Target: a bacterial GIY-YIG domain-containing protein.

Target sequence: MRYYAYIIHSKLTNKSYTGITIDLDRRIEEHNRLISATSWTKGVTDFEYVFCTQVEDRATARLLEVYLKSGIGRQFKNLL

Starting minibinder: MRIVALRVFSVKIDGKEFDANISLSRKGNRLFPTAVVLRGDRIVLLAVYEPVEDSDDLDAYAEKFAKKALREARRKKKELGLQ

Backbone model:
């Protein structure tokens, strides 16, 4: 099953969020419409994808998510 | 900015399987390429490349950047002493 690891960013609030999903369109709608229970993204309506990659399974997507959330992944995120 | 291509290129290098995962995003009249090179469950390379002019042949661009990313991953593997 196809999975995506992604980063979204809001220019209005300068907030970013990293996650994984099987449905990119639905996930960003959830973040922007306050449907998500994620407190970090609550109230933000202008998230856009600044990074996305497709992988073959959930385990690989989780590895990328963990890496991107780490201090090691911070330099990569600064290039976006 | 809109993601317009997600492509995976699987290659075998020295008997080992590598996946080059290429993303192309369109913003204005330019494409913004990123690459993730994986060897199994190991992240070998994450790269952001300079934007290029937009093209109808997204597959050709994806393959170009996959070759570039794999070449860089091979050099990085040697530099770090990785298999």
């Amino acid at each position: 099953m196809r999975y995506y690891a992604y980063i979204i960013h809001s220019k209005l609030t300068n907030k970013s969020y990293t996650g994984i999903t099987i449905d990119l369109d639905r996930r960003i709608e959830e973040h922007n419409r306050l449907i998500s229970a994620t407190s970090w993204t609550k109230g933000v309506t202008d998230f856009e994808y600044v990074f996305c990659t497709q992988v073959e399974d959930r385990a690989t997507a989780r590895l990328l998510e963990v890496y991107l959330k780490s201090g090691i992944g911070r330099q990569f995120k600064n290039l976006l | 900015m809109r993601i317009v291509a997600l492509r995976v290129f699987s290659v075998k290098i020295d008997g080992k399987e590598f996946d080059a995962n290429i993303s192309l995003s369109r913003k204005g009249n330019r494409l913004f390429p990123t690459a993730v090179v994986l060897r199994g469950d190991r992240i070998v390379l994450l790269a952001v490349y300079e934007p290029v002019e937009d093209s109808d042949d997204l597959d050709a661009y994806a393959e170009k950047f996959a070759k570039k990313a794999l070449r860089e991953a091979r050099r990085k593997k040697k530099e770090l002493g990785l298999q």

All structures and outcomes here come from computation, not from laboratory measurement.

## Trial 1

What is the expected binding outcome of the binder mutations S23K, A47G and V48I?

Probably weaker binding than the starting design, which remains the baseline. Binder Ser23 hydrogen-bonds to the backbone of target Cys52, Ala47 grazes target Phe76, and Val48 rests against target Phe76, Leu79 and Leu80. Lysine may disrupt the hydrogen bond, but the variant cannot be placed reliably, so the cause is uncertain.

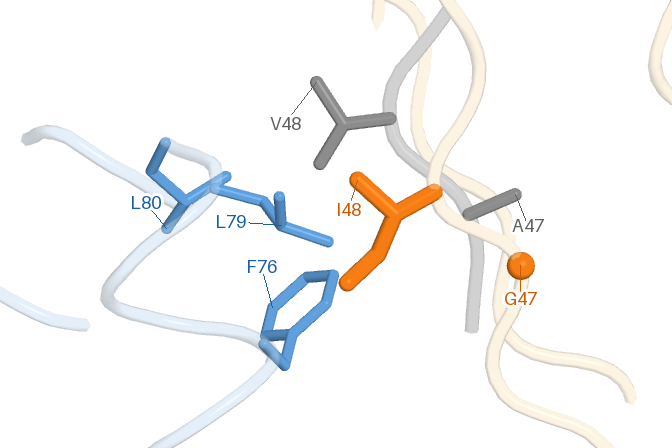
V48I and A47G, with old side chains gray, new ones orange, and target Phe76, Leu79 and Leu80 blue. Here and below, any dashes link polar atoms that lie close in one sampled model; a bond that most other predictions lack is treated as absent in the text.

## Trial 2

Is K27R with V48A a predicted gain, loss or neutral change for binding?

A predicted gain, and both mutations join the baseline. Binder Arg27 keeps a positive charge near target Lys11, as lysine does. Binder Ala48 only brushes target Phe76, Leu79 and Leu80, where valine packs against them. A smaller side chain might let the binder settle more comfortably, though the contacts alone do not explain the gain.

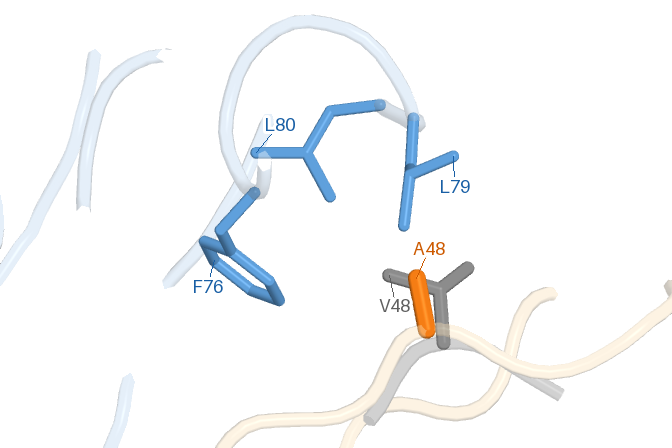
V48A beside target Phe76, Leu79 and Leu80.

## Trial 3

Imagine the baseline with V36Y and L46I. How would its affinity compare?

Predicted affinity is lower, so neither is kept. The bulky tyrosine at binder position 36 keeps target Thr53 but leaves Phe51 for Val55 and Leu64. Binder Ile46 adds target Leu64 and Leu68 to leucine's contacts. The binder shifts, and its Met1 loses a backbone hydrogen bond to target Glu48. New contacts in one place may cost fit elsewhere.

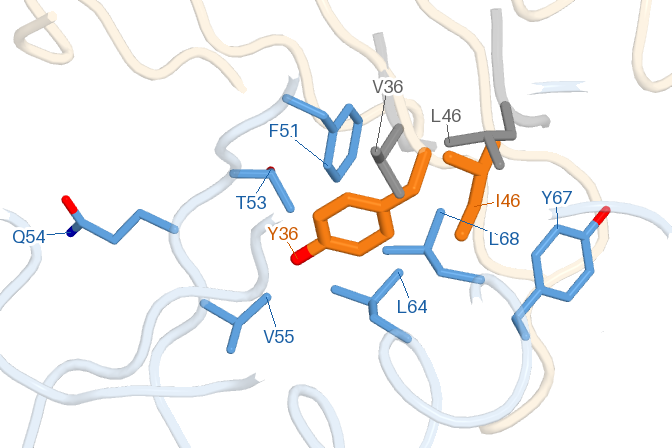
L46I and V36Y among target Phe51, Thr53, Val55, Leu64, Tyr67 and Leu68.

## Trial 4

Are R27Y and L46T tolerated without loss of affinity?

No, predicted affinity falls sharply, and the baseline stands. Binder Leu46 lies against the aromatic rings of target Phe51, Tyr67 and Phe76, which probably suit a smaller, polar threonine poorly. R27Y removes a positive charge near target Lys11, but without a dependable model of the complex the two effects cannot be separated.

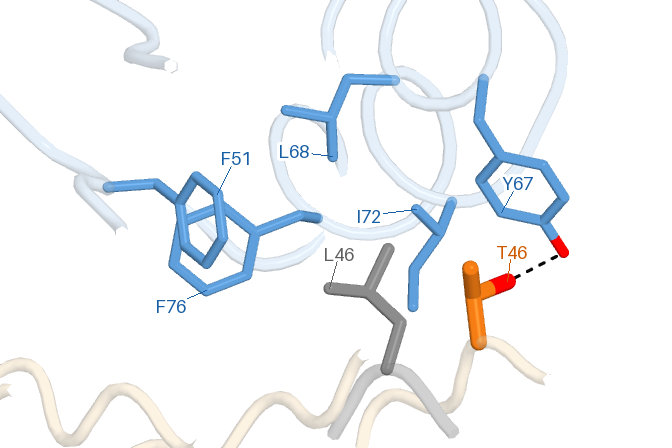
L46T with target Phe51, Tyr67, Leu68 and Phe76.

## Trial 5

What should we expect from L38Q, I43F and A48L?

Probably much weaker binding, so all are dropped. Binder Ile43 sits against target Leu64 and Tyr67, while binder Leu38 lightly meets target Val55, Thr60 and Leu64. Phenylalanine may crowd the target helix, glutamine adds polarity, and leucine restores bulk at binder position 48. No reliable bound arrangement emerges to distinguish these possibilities.

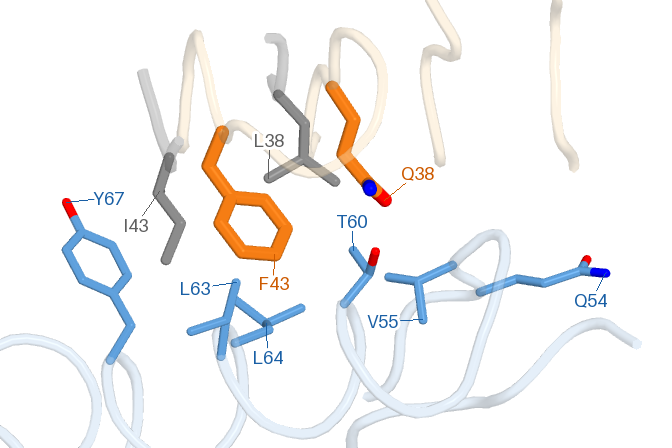
I43F and L38Q near target Val55, Thr60, Leu64 and Tyr67.

## Trial 6

Would you call V8I with S25M a gain, a loss or neutral?

A large predicted gain, and both are carried forward. Binder Ser25 has no stable partner, whereas methionine reaches target Tyr49, Val50 and Phe51. Binder Ile8 firms up valine's faint contact with target Gln54, and binder Asn21 gains a hydrogen bond to that residue's backbone. The larger nonpolar side chains plausibly fill space along the target strand, though neither can take sole credit.

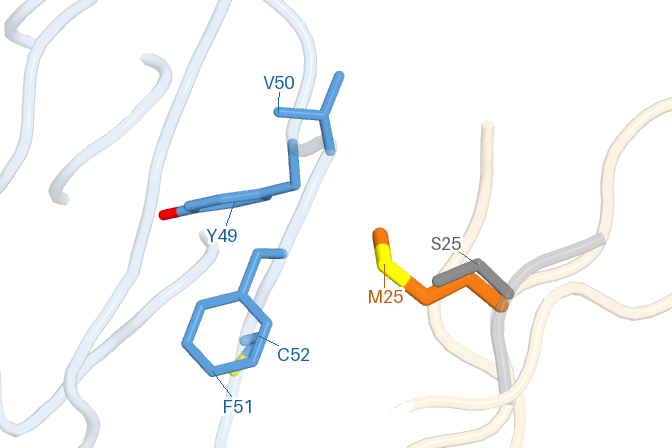
S25M alongside target Tyr49, Val50, Phe51 and Cys52.

## Trial 7

Suppose the binder carries N21M, L38M and D41N. How does it compare with the baseline?

Its computed affinity is lower, and it is set aside. Binder Met21, Met38 and Asn41 pack against target Val55, Thr60 and Leu63, respectively. However, the hydrogen bond from binder Asn21 to target Gln54 disappears, binder Ile43 loses target Leu63, and binder Leu46 loses target Phe51. The new packing apparently fails to compensate.

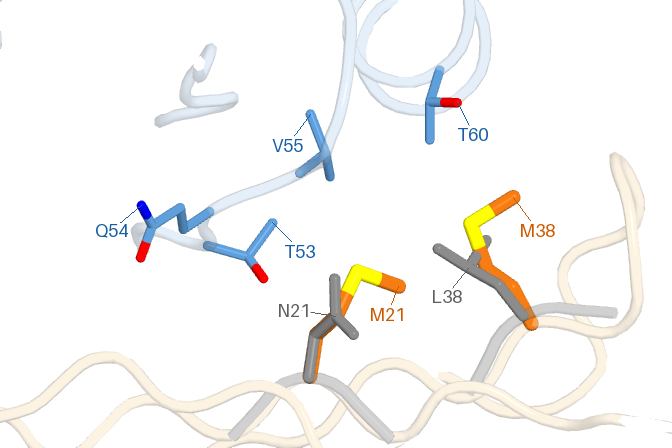
N21M and L38M beside target Thr53, Gln54, Val55 and Thr60.

## Trial 8

Can the binder take N21L, D41L and A48L without losing affinity?

No, the predicted loss is large, and the baseline holds. Leucine's side chain cannot replace the hydrogen bond from binder Asn21 to the target backbone, and at binder position 48 it may crowd target Phe76, Leu79 and Leu80. Binder Asp41 only skims target Leu63 to begin with. The variant's placement is too uncertain to confirm a cause.

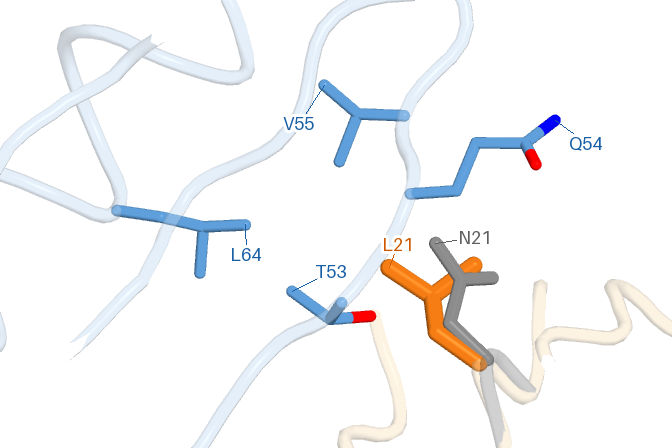
N21L near target Thr53, Gln54, Val55 and Leu64.

## Trial 9

How is binding expected to respond to I8R, D41S and L46G?

It probably weakens greatly, so none is kept. Binder Arg8 forms a salt bridge with target Glu56, and Ser41 remains marginal. Glycine strips away the side chain of binder Leu46, losing target Phe51 and leaving only faint contact with Tyr67 and Phe76. Binder Asn21 also loses its hydrogen bond. The salt bridge seems a poor exchange for these interactions.

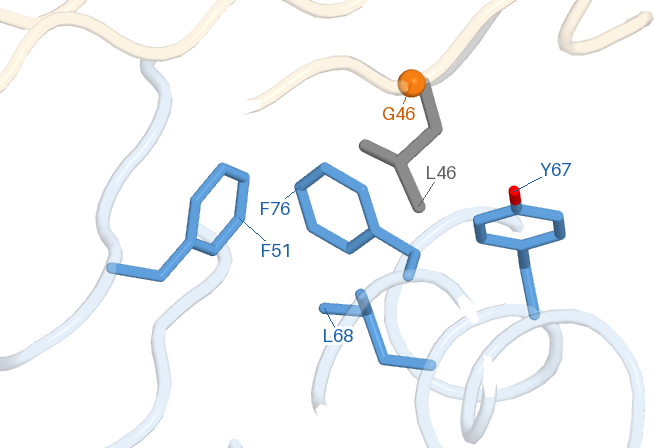
L46G facing target Phe51, Tyr67, Leu68 and Phe76.

## Trial 10

Do I8Q, N21L and L46V amount to a gain, a loss or no change?

A large predicted loss, leaving the baseline in place. Binder Gln8 gives up isoleucine's packing against target Gln54, and binder Leu21 trades a hydrogen bond for glancing contacts. Binder Val46 still reaches target Phe51, Tyr67 and Phe76, so the damage may lie mainly along the target strand, although valine's shorter reach could contribute.

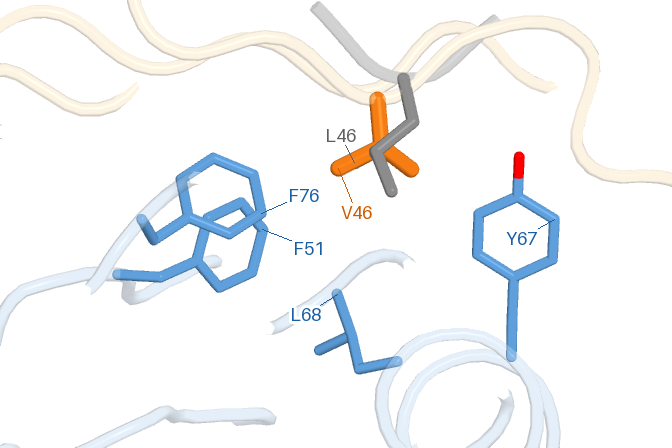
L46V with target Phe51, Tyr67, Leu68 and Phe76.

## Trial 11

Picture a binder differing from the baseline only by L6V, I8K and A48G. Where would its affinity lie?

Far lower, by prediction, so it is discarded. Shortening binder Leu6 loses target Tyr4 and Cys52, and binder Gly48 merely grazes target Phe76. Binder Lys8 pairs with target Glu56, but the hydrogen bonds from binder Met1 and Asn21 vanish. Again, a salt bridge from position 8 appears unable to offset lost contacts.

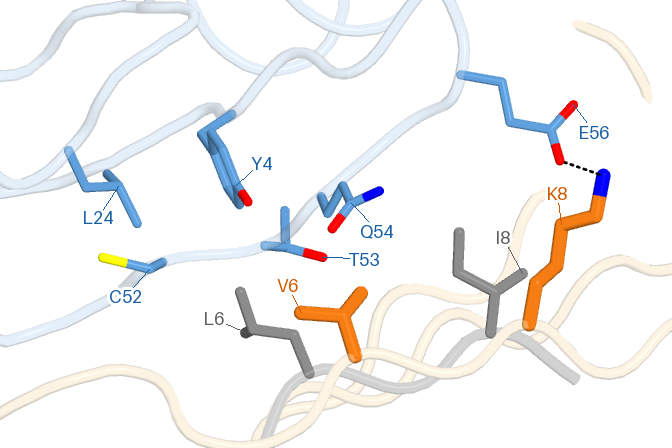
L6V and I8K near target Tyr4, Cys52, Gln54 and Glu56.

## Trial 12

Is affinity preserved with L38E and I43L?

No, modelled affinity drops steeply, and the baseline stays. Binder Ile43 fits against target Leu63, Leu64 and Tyr67, and leucine's different branching may match them less well. Glutamate at binder position 38 puts a charge near the uncharged target Val55 and Thr60. Both explanations are tentative, since no trustworthy complex is predicted.

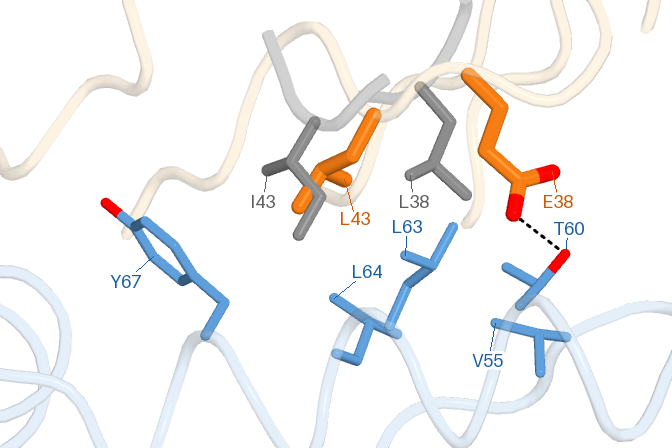
I43L and L38E beside target Val55, Thr60, Leu63, Leu64 and Tyr67.

## Trial 13

What is the likely effect of S10K, R27Q and A47T?

Probably improved binding, and this becomes the baseline. Binder Lys10 makes a salt bridge with target Glu56, where serine has no lasting contact. Binder Thr47 lightly touches target Leu79 as well as Phe76, while binder position 27 has no steady partner before or after. The salt bridge is a plausible contributor, this time made without sacrificing binder Ile8, but it is not tested alone.

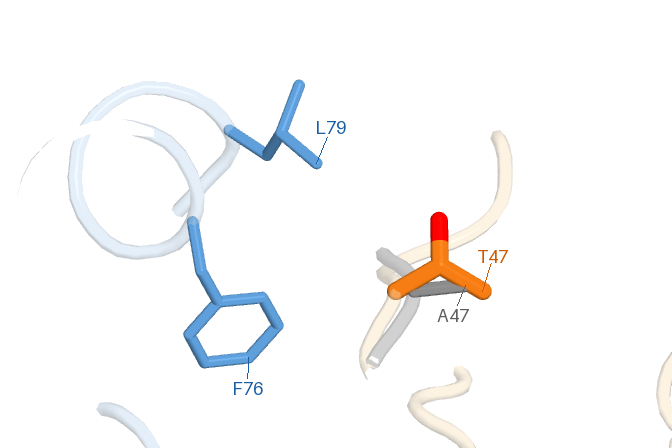
A47T next to target Phe76 and Leu79.

## Trial 14

How would you classify E53P with E72Q: gain, loss or neutral?

Neutral in the prediction, so the baseline is retained. Binder position 53 lies in a loop and position 72 in a helix. Neither engages the target before or after mutation, which fits the lack of effect.

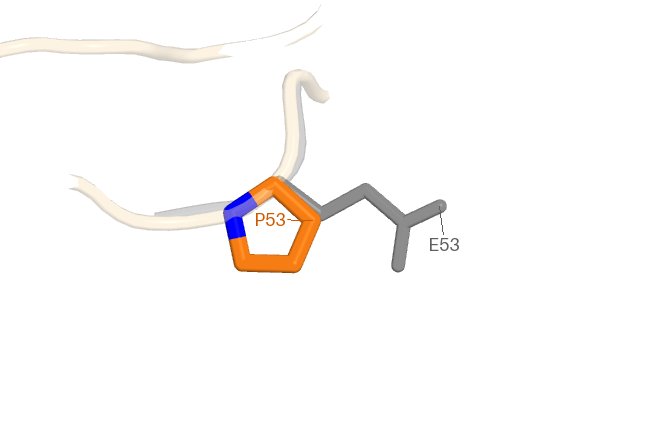
E53P, with no target residue close enough to draw.

## Trial 15

If the baseline acquires I8V and T34S, how does its affinity compare?

It is predicted to be lower, and neither is adopted. Binder Ile8 now spans target Gln54, Val55 and Glu56, whereas valine reaches only Gln54. Binder Ser34 keeps threonine's contact with target Phe51. Each mutation trims away a carbon, and the contacts suggest, without proving, that the trim at position 8 matters more.

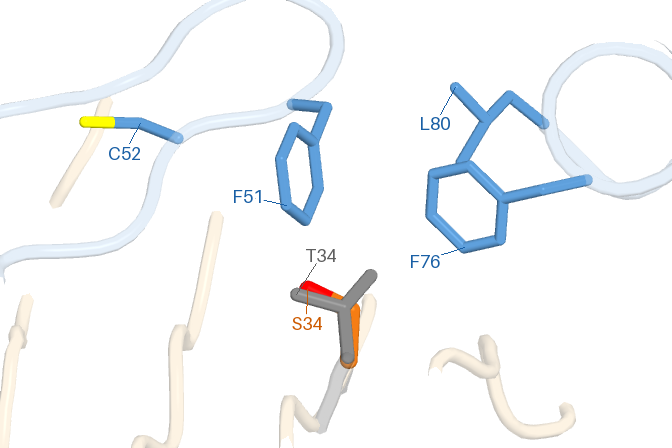
T34S near target Phe51, Cys52, Phe76 and Leu80.

## Trial 16

Does the binder tolerate I3L and R30L with its affinity intact?

No, computed affinity declines, so both are dropped. Binder Leu3 keeps target Cys52 but loses Tyr49. Binder Leu6 moves from target Cys52 and Gln54 to Thr53, and binder Met25 loses target Phe51. Binder position 30 makes no stable contact either way, so altered branching at position 3 may be unsettling its neighbours.

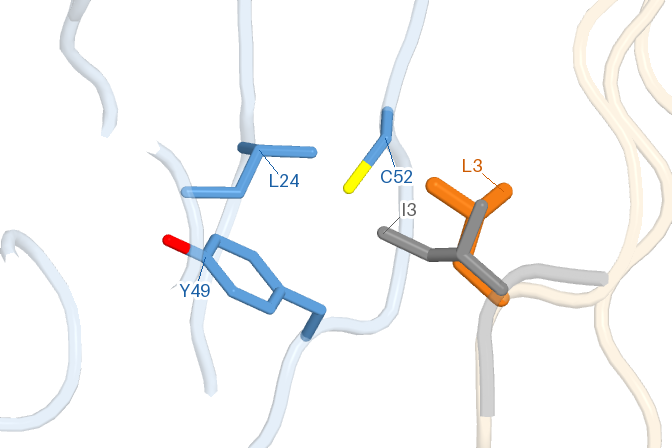
I3L with target Leu24, Tyr49 and Cys52.

## Trial 17

Is the L31V and L38F variant a gain, a loss or neutral?

Predicted binding is about the same, and the baseline is unchanged. Binder Phe38 presses against target Thr60, which leucine only brushes, while binder position 31 stays out of contact. Binder Val36 swaps target Thr53 for Leu64, and binder Leu46 loses target Phe51, so the changes may cancel out.

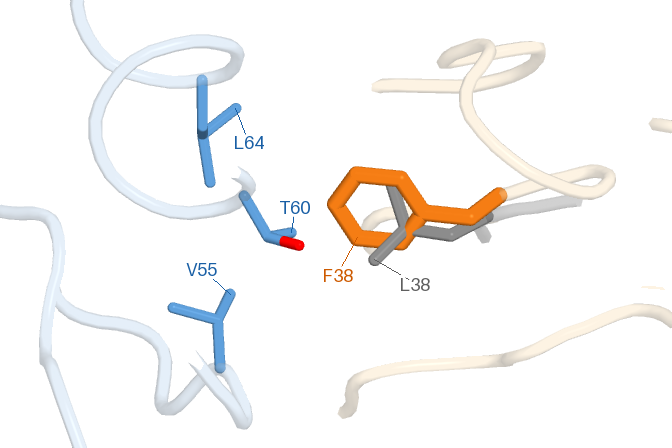
L38F beside target Val55, Thr60 and Leu64.

## What the target wants

The best design comes from trial 13. It carries V8I, S10K, S25M, K27Q, A47T and V48A, and is predicted to bind far better than the start.

Final sequence: MRIVALRIFKVKIDGKEFDANISLMRQGNRLFPTAVVLRGDRIVLLTAYEPVEDSDDLDAYAEKFAKKALREARRKKKELGLQ

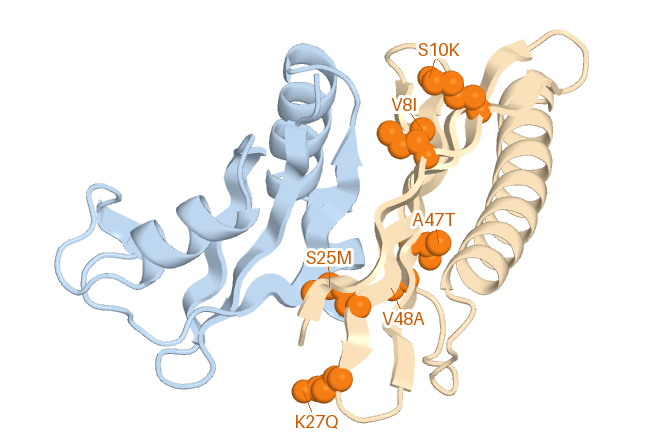
The whole final complex, with the target pale blue, the binder pale orange and side chains that differ from the start as orange spheres.

Along the target strand from Glu48 to Val55, the predictions favor nonpolar packing from binder Ile3, Leu6, Ile8, Met25 and Val36, supported by Thr34. They also favor small polar side chains, binder Asn21 and Ser23, that hydrogen-bond to the target backbone at Gln54 and Cys52. Just beyond the strand, target Glu56 pairs with a positive charge from binder Lys10.

Against the target helices, the favored residues are binder Ile43, on target Leu63, Leu64 and Tyr67, and binder Leu46, which bridges target Phe51 to Tyr67, Leu68 and Phe76. A small alanine is preferred at binder position 48.

The predictions argue against shortening or rebranching binder Ile3, Leu6, Ile8, Ile43 and Leu46, replacing Asn21 or Ser23, placing a charge at position 8, or adding bulk at 36 or 48. Because every trial combines mutations, each single-position preference remains an inference.